# Side-chain replacements in a minibinder against an HxlR-type helix-turn-helix protein

The surface covered by the binder was a largely helical patch of leucines and aromatic residues, bordered by acidic side chains and short loops. It belonged to the target, a bacterial HTH hxlR-type domain-containing protein. All structures and binding effects described here were computed, not measured.

Target sequence: MTEPKCCPLEILLSQLAGQWTLYILWVLYTNGSLRFGELRRKVDGISTKVLTDRLRMLEEIGMLHRHHEPTIPPQVTYTLTERANELSGALDNLYEIAVRWYGNSSQIT

Starting binder sequence: SRPMTINEILDISTRNKFRALRNAQDAIRSGASGATIRARLQELVLAVLNEWAAIKEYEERKAQ

Backbone model:
């Protein structure tokens, strides 16, 4: 009856804390659909190899959709899933809370 | 004494996030008390949020 269960919060936070992950999410959250090259240019400092690996992982865990556009030349674009968009909103809410809890009156004065 | 650049702020936030992640994982792996694990996860949440904010500030400045 009492089997060990994964800690969902640790799982989620570990995924979010991955290198470049929040930056990639933020860029897509702000800009909407982007091609690979556009995304690479907007995430300052990321290499092509690292971006490719990160995008594959984010797709696997359901944070983004990869779309093949039949253009000339062919293009791949990336968008946030509904899950990832919901998560971005939660991050904004949590940040606001953190400011209230740890941004005490000494910061105001 | 000199103001930190936005690049420095972003870099520090990223390093703080990795430190907080490591600390939370260490607490879990070592079987620390529930209160300790909760405290480390709270620190990690704040670090994630701080990095999110730092990214926003970095990109807003870059867009100007």
């Amino acid at each position: 009856m009492t089997e060990p269960k994964c800690c969902p919060l640790e799982i989620l936070l570990s995924q979010l804390a991955g290198q470049w992950t929040l930056y990639i999410l933020w860029v897509l959250y702000t800009n909407g659909s982007l091609r690979f090259g556009e995304l690479r240019r907007k995430v300052d400092g990321i290499s092509t190899k690292v971006l490719t690996d990160r995008l594959r992982m984010l797709e696997e865990i359901g944070m983004l959709h990869r779309h093949h556009e039949p253009t000339i030349p062919p293009q791949v674009t990336y968008t946030l899933t509904e899950r990832a968009n919901e998560l971005s909103g939660a991050l904004d809410n949590l940040y606001e809370i953190a400011v209230r809890w740890y941004g005490n009156s000494s910061q105001i004065t | 004494s000199r103001p930190m650049t936005i690049n420095e702020i972003l870099d520090i936030s990223t390093r703080n996030k990795f430190r907080a992640l490591r600390n939370a994982q260490d607490a879990i792996r070592s079987g620390a008390s529930g209160a300790t694990i909760r405290a480390r996860l709270q620190e990690l949440v704040l670090a994630v949020l701080n990095e999110w904010a730092a990214i926003k500030e970095y990109e807003e400045r870059k867009a100007q």

The 64-residue binder met the target with two helices. Its first helix lay against target Glu10, Ser14 and the stretch from Ala17 to Gln19. Its second ran from target Leu9 and Leu13, past Leu22, Trp26 and Leu91, to Asp44. Each candidate was made from the incumbent, the best design at that point, and compared with it. Below, residues belong to the binder unless assigned to the target.

## Candidate 1: p.Glu51Leu/p.Lys62Glu

With p.Glu51Leu/p.Lys62Glu, computed binding went down. In the second helix, Leu51 touched target Leu22 as the glutamate had, but Glu62 lost the salt bridge from Lys62 to target Asp44. Reversing that charge was a plausible cause, although neither replacement was tested alone. Ile6 and Leu10 gained contacts while others slipped away, and the starting design remained the incumbent.

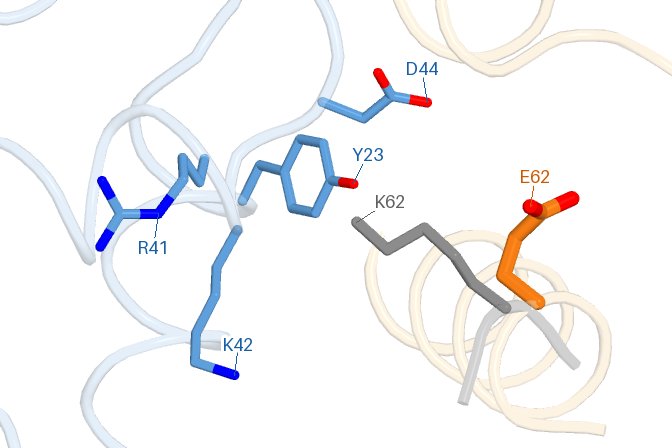
Close-up of p.Lys62Glu, with the old side chain in gray, the new one in orange, and target Tyr23, Arg41, Lys42 and Asp44 in blue. Dashes in these pictures mark polar contacts in a single prediction; the text follows the consensus of the predictions, so the two can differ.

## Candidate 2: p.Val48Met

The replacement p.Val48Met weakened the modelled interaction and was dropped. Val48, in the second helix, had rested against target Leu22, while methionine also reached target Leu13 and Leu16. These added contacts did not explain the loss, though holding a flexible side chain in place may have carried a cost.

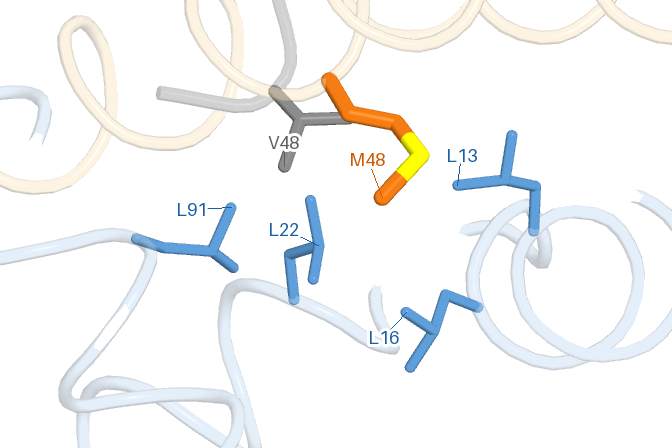
The p.Val48Met replacement among target Leu13, Leu16, Leu22 and Leu91.

## Candidate 3: p.Trp52Ala

Computed binding fell sharply with p.Trp52Ala. The second-helix tryptophan had nestled among target Leu25, Trp26, Tyr29, Ser88 and Leu91 and hydrogen-bonded to target Asp92. The alanine variant could not be placed reliably on the target, suggesting that a methyl group was too small for this mostly hydrophobic site. The incumbent stayed.

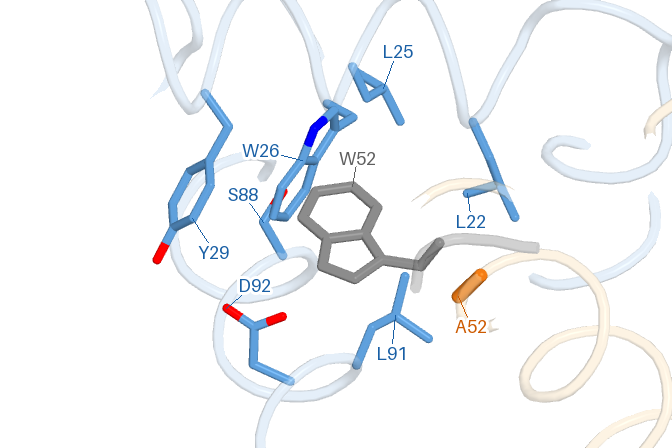
The p.Trp52Ala replacement with target residues including Leu25, Trp26, Tyr29, Leu91 and Asp92.

## Candidate 4: p.Val45Trp/p.Val48Tyr

The pair p.Val45Trp/p.Val48Tyr was predicted to be strongly deleterious and was discarded. Val45 and Val48, a helical turn apart, had touched target Leu13 and Leu22, respectively. The variant gave no trustworthy binding geometry. Two large rings so close together may have crowded the interface, but the loss could not be assigned to either one.

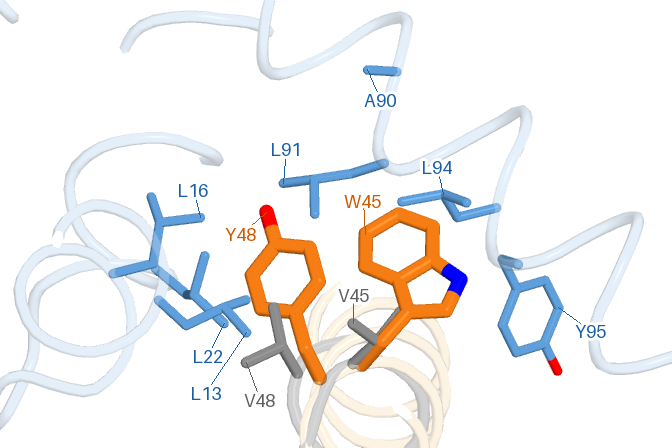
The p.Val45Trp/p.Val48Tyr variant laid onto the earlier design's pose, with target residues including Leu13, Leu16, Leu22 and Leu94.

## Candidate 5: p.Trp52Phe/p.Glu59Leu

With p.Trp52Phe/p.Glu59Leu, the modelled interaction became much stronger. Phe52 kept target Trp26 and Leu91 as neighbours, left Leu25, Tyr29 and Ser88, and reached Leu22 and Tyr95. It still touched target Asp92, without the hydrogen bond. Further along the helix, Leu59 lay against target Tyr23, giving up the glutamate's hydrogen bond to that residue and its contact with target Trp26, but also removing a negative charge near target Asp44.

In the first helix, Ile6 gained contact with target Tyr23 and Asp44, and Leu10 with target Trp20, although the same had happened in candidate 1. A better-fitting ring or reduced repulsion could have explained the gain, and this comparison did not separate them. Both replacements were carried forward in the new incumbent.

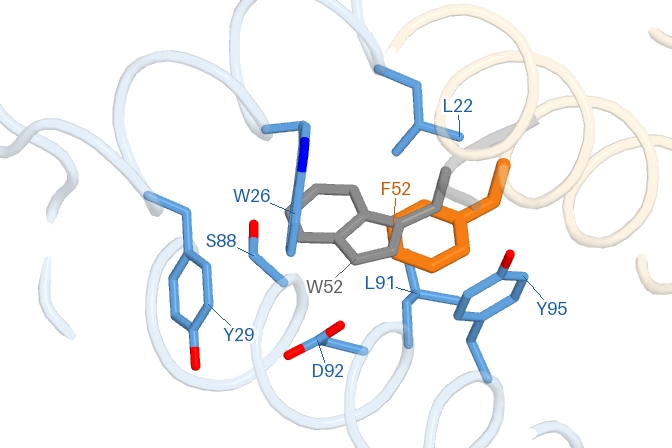
The p.Trp52Phe replacement with target residues including Leu22, Trp26, Leu91, Asp92 and Tyr95.

## Candidate 6: p.Leu41Arg/p.Lys56Trp

Introducing p.Leu41Arg/p.Lys56Trp sent computed binding far down. Early in the second helix, Leu41 had leaned on target Glu10. Arg41 formed salt bridges with target Glu3 and Glu10 and hydrogen bonds to the backbone of target Pro4 and Lys5, while Gln25 and Ile28 lost their hold on target Glu10.

Trp56 retained the lysine's contacts with target Trp26 and Tyr95 but lost its salt bridges to target Asp92 and Glu96. New polar contacts near the possibly mobile target terminus may have been poor compensation for those surrendered. Neither replacement was kept.

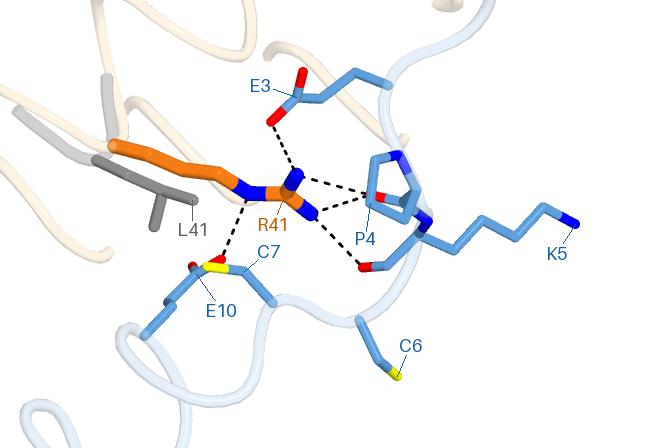
The p.Leu41Arg replacement beside target Glu3, Pro4, Lys5, Cys6, Cys7 and Glu10.

## Candidate 7: p.Leu59Tyr

The modelled interaction became much weaker with p.Leu59Tyr. Tyrosine abandoned the leucine's contact with target Tyr23, lying instead against target Trp26 and Thr30 and hydrogen-bonding to target Asn31. The ring may have been too bulky to stay beside target Tyr23, with its new partners failing to make up the difference. Leu59 was retained.

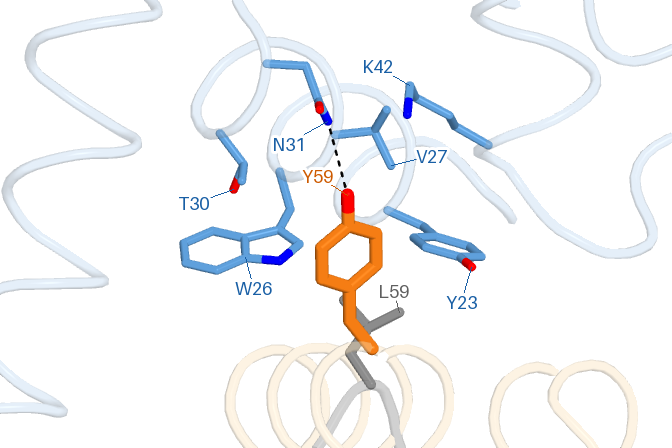
The p.Leu59Tyr replacement with target residues including Tyr23, Trp26, Thr30 and Asn31.

## Candidate 8: p.Lys17Ser/p.Lys62Tyr

The combination p.Lys17Ser/p.Lys62Tyr was predicted to be highly deleterious. From the first helix, Lys17 had hydrogen-bonded to the backbone of target Leu16, Ala17 and Gly18, while Lys62 had paired with target Asp44. Serine lacks lysine's reach and tyrosine lacks its charge, so both attachments may have failed. The variant's placement was too uncertain to confirm this, and both lysines stayed.

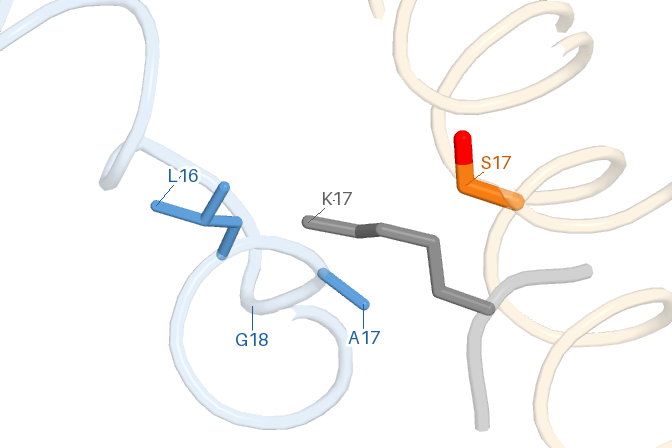
The p.Lys17Ser replacement with target Leu16, Ala17 and Gly18.

## Candidate 9: p.Leu44Glu

Computed binding went down with p.Leu44Glu, leaving the incumbent in place. This second-helix position touched target Leu13 before and after, and Leu41 now joined it there. The penalty therefore seemed chemical, since a carboxylate beside a leucine sheds some water without gaining a polar partner.

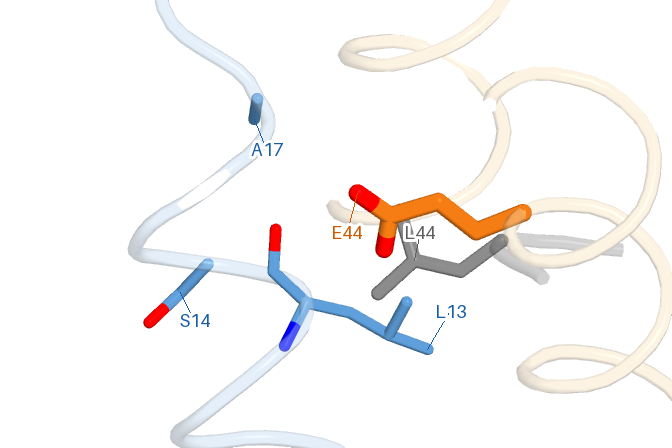
The p.Leu44Glu replacement near target Leu13, Ser14 and Ala17.

## Candidate 10: p.Leu44Ala/p.Glu60Pro

Together, p.Leu44Ala/p.Glu60Pro greatly weakened the modelled interaction and were set aside. Ala44 scarcely reached the leucine's partner, target Leu13, and Pro60 lost the glutamate's glancing contact with target Tyr95. Phe52 also parted from target Leu22, and the salt bridge from Lys62 to target Asp44 disappeared. Lost hydrophobic bulk, distortion of the helix end by proline, or both could have been responsible.

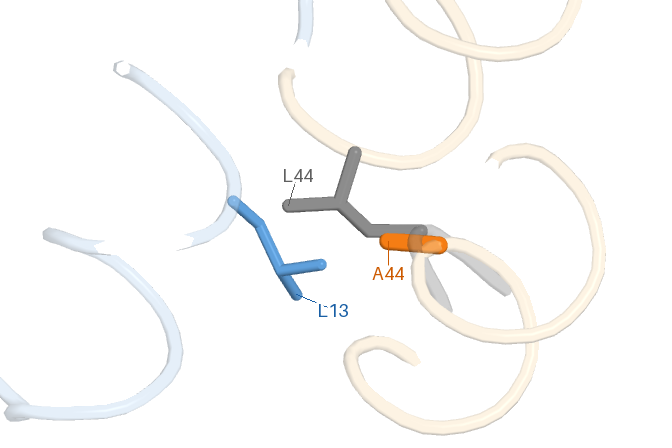
The p.Leu44Ala replacement with target Leu13.

## Candidate 11: p.Val48Phe

With p.Val48Phe, computed binding went up. In the incumbent, Val48 had touched target Leu13, and phenylalanine extended that contact to target Leu16 and Ala17. Phe18 also gained target Gly18, although Val45 left target Leu13 and Lys17 lost its hydrogen bond to target Leu16.

A rigid, nonpolar ring appeared to suit this patch. The earlier methionine was more flexible, and the tyrosine had arrived with Trp45, but both had been tested alongside Trp52, which limited the comparison. This candidate became the incumbent.

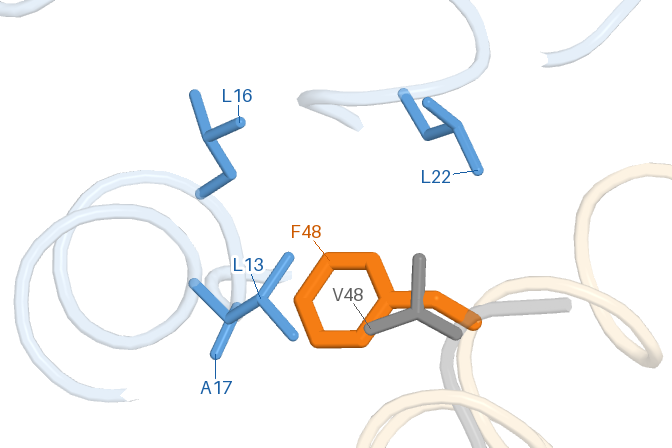
The p.Val48Phe replacement among target Leu13, Leu16, Ala17 and Leu22.

## Candidate 12: p.Glu57Arg/p.Leu59Glu

The pair p.Glu57Arg/p.Leu59Glu was predicted to be about neutral and was not adopted. Position 57, in the second helix, only grazed target Tyr95 with either charge. The restored Glu59 hydrogen-bonded to target Tyr23 and touched both it and target Trp26. Leucine and glutamate thus shared the target Tyr23 contact that tyrosine had lost, perhaps explaining why both were tolerated.

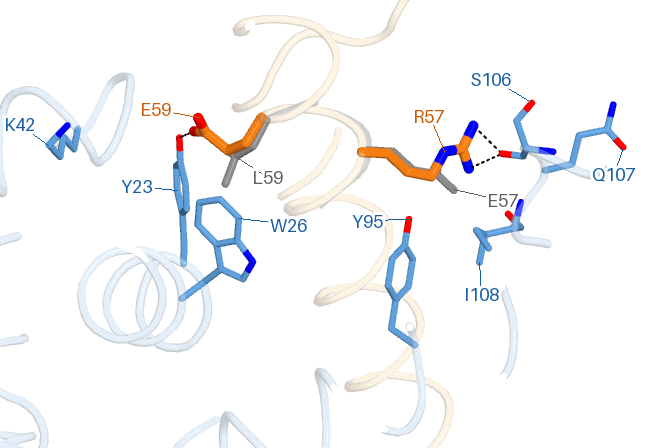
The p.Glu57Arg/p.Leu59Glu replacements with target residues including Tyr23, Trp26, Lys42 and Tyr95.

## Candidate 13: p.Phe48His

The modelled interaction got weaker with p.Phe48His. Histidine kept contact with target Leu13 and Leu16 and added a hydrogen bond to the backbone of the former, but no longer reached target Ala17. That bond probably did not repay the cost of placing a smaller, polar ring among nonpolar side chains. Phe48 stayed.

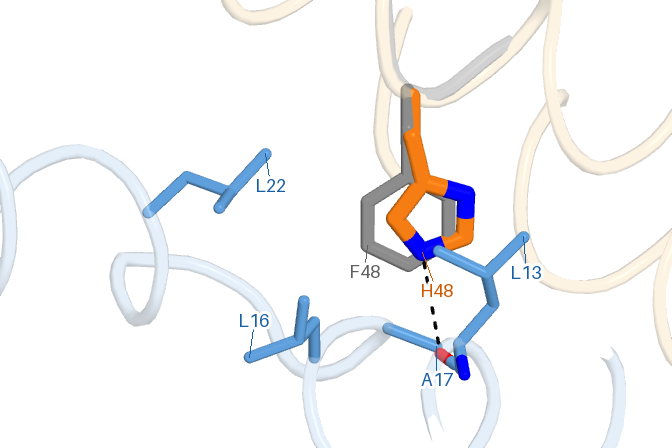
The p.Phe48His replacement among target Leu13, Leu16, Ala17 and Leu22.

## Candidate 14: p.Glu57Arg

On its own, p.Glu57Arg left computed binding essentially unchanged, and the incumbent stood. Glutamate had brushed target Tyr95, while arginine made no lasting contact, as expected of a peripheral position. This suggested that p.Leu59Glu had also been close to neutral in candidate 12.

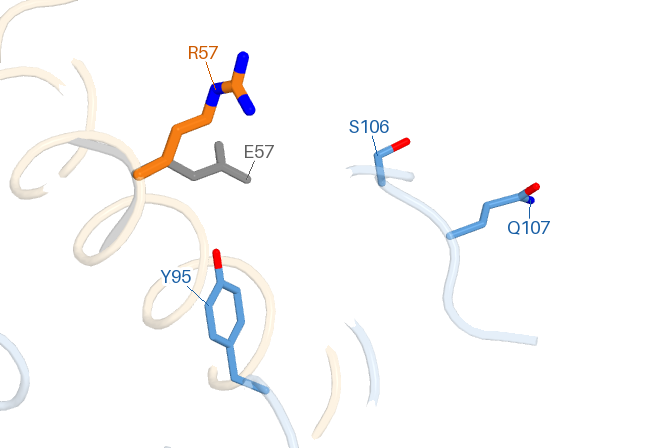
The p.Glu57Arg replacement with target Tyr95, Ser106 and Gln107.

## Candidate 15: p.Leu49Val/p.Phe52Glu

The prediction for p.Leu49Val/p.Phe52Glu was deleterious. In the second helix, Val49 preserved the leucine's contact with target Leu94. Glu52 still touched target Trp26 and Leu91, but lost target Leu22 and Tyr95 and brought a negative charge close to target Asp92. Repulsion and lost aromatic packing were likely contributors, though an effect of the smaller Val49 could not be excluded. Neither replacement was kept.

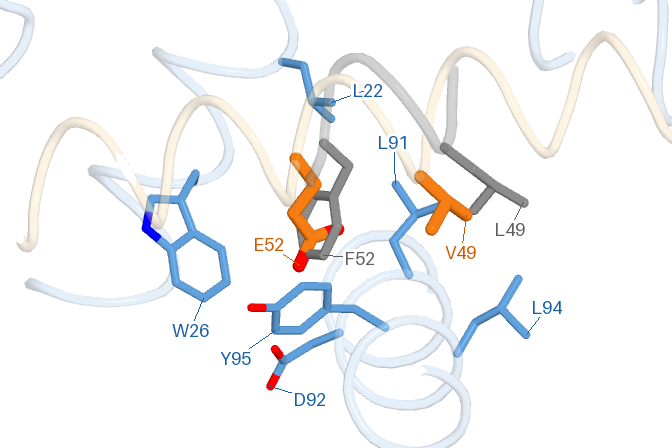
The p.Leu49Val/p.Phe52Glu replacements with target Leu22, Trp26, Leu91, Asp92, Leu94 and Tyr95.

## Candidate 16: p.Asp11Glu/p.Leu59Glu

Computed binding held about level with p.Asp11Glu/p.Leu59Glu, so the incumbent remained. In the first helix, Asp11 had hydrogen-bonded to target Gln19, which the longer Glu11 only skimmed. Glu59 again added a hydrogen bond to target Tyr23 and contact with target Trp26. The bond to target Gln19 therefore seemed dispensable, at least in this pairing.

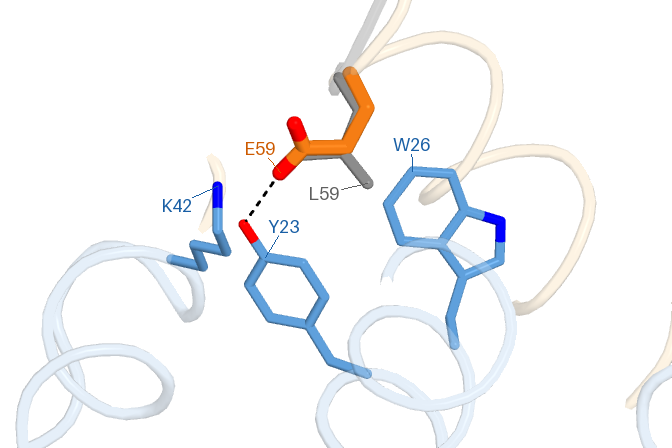
The p.Leu59Glu replacement with target Tyr23, Trp26 and Lys42.

## The design carrying p.Val48Phe/p.Trp52Phe/p.Glu59Leu

Candidate 11 was the best design overall. Its interface was modelled with confidence, and its computed binding was far stronger than that of the starting design.

Final binder sequence: SRPMTINEILDISTRNKFRALRNAQDAIRSGASGATIRARLQELVLAFLNEFAAIKEYLERKAQ

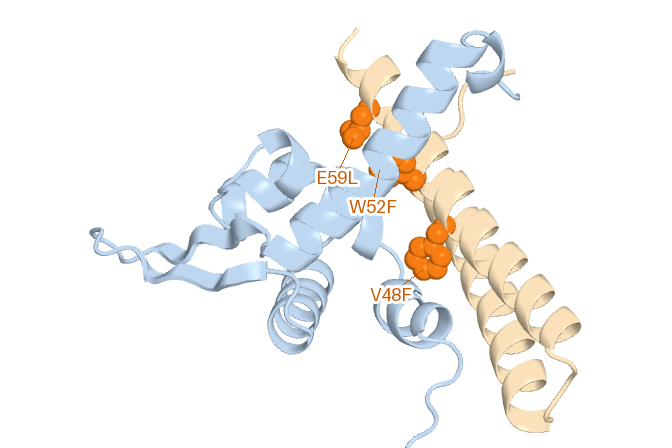
The whole final complex, with the target in pale blue, the binder in pale orange, and the side chains from p.Val48Phe/p.Trp52Phe/p.Glu59Leu as orange spheres.

## What the target wanted from a binder

The predictions favored a hydrophobic centre on the binder's second helix. Leu44 covered target Leu13, Phe48 spanned target Leu13, Leu16 and Ala17, and Phe52 sat among target Leu22, Trp26, Leu91 and Tyr95. Phenylalanine at 48 was predicted to be beneficial by itself. Position 52 appeared to need an aromatic ring, although phenylalanine was never compared with tryptophan in isolation.

Around that centre, the favored designs kept long, positive side chains: Lys17 at the backbone of target Ala17, Lys56 at target Asp92 and Glu96, and Lys62 at target Asp44. The evidence for these came only from paired replacements. Position 59 accepted leucine or glutamate against target Tyr23, and position 57 tolerated either charge.

The predictions disfavored glutamate at 44, methionine or histidine at 48, alanine at 52 and tyrosine at 59. Paired replacements also cautioned against an acid at 52, bulky rings at both 45 and 48, and proline in the second helix. Extra contacts were not enough to raise computed binding, which was best served by nonpolar side chains fitted to the target's hydrophobic patch and lysines facing its polar rim.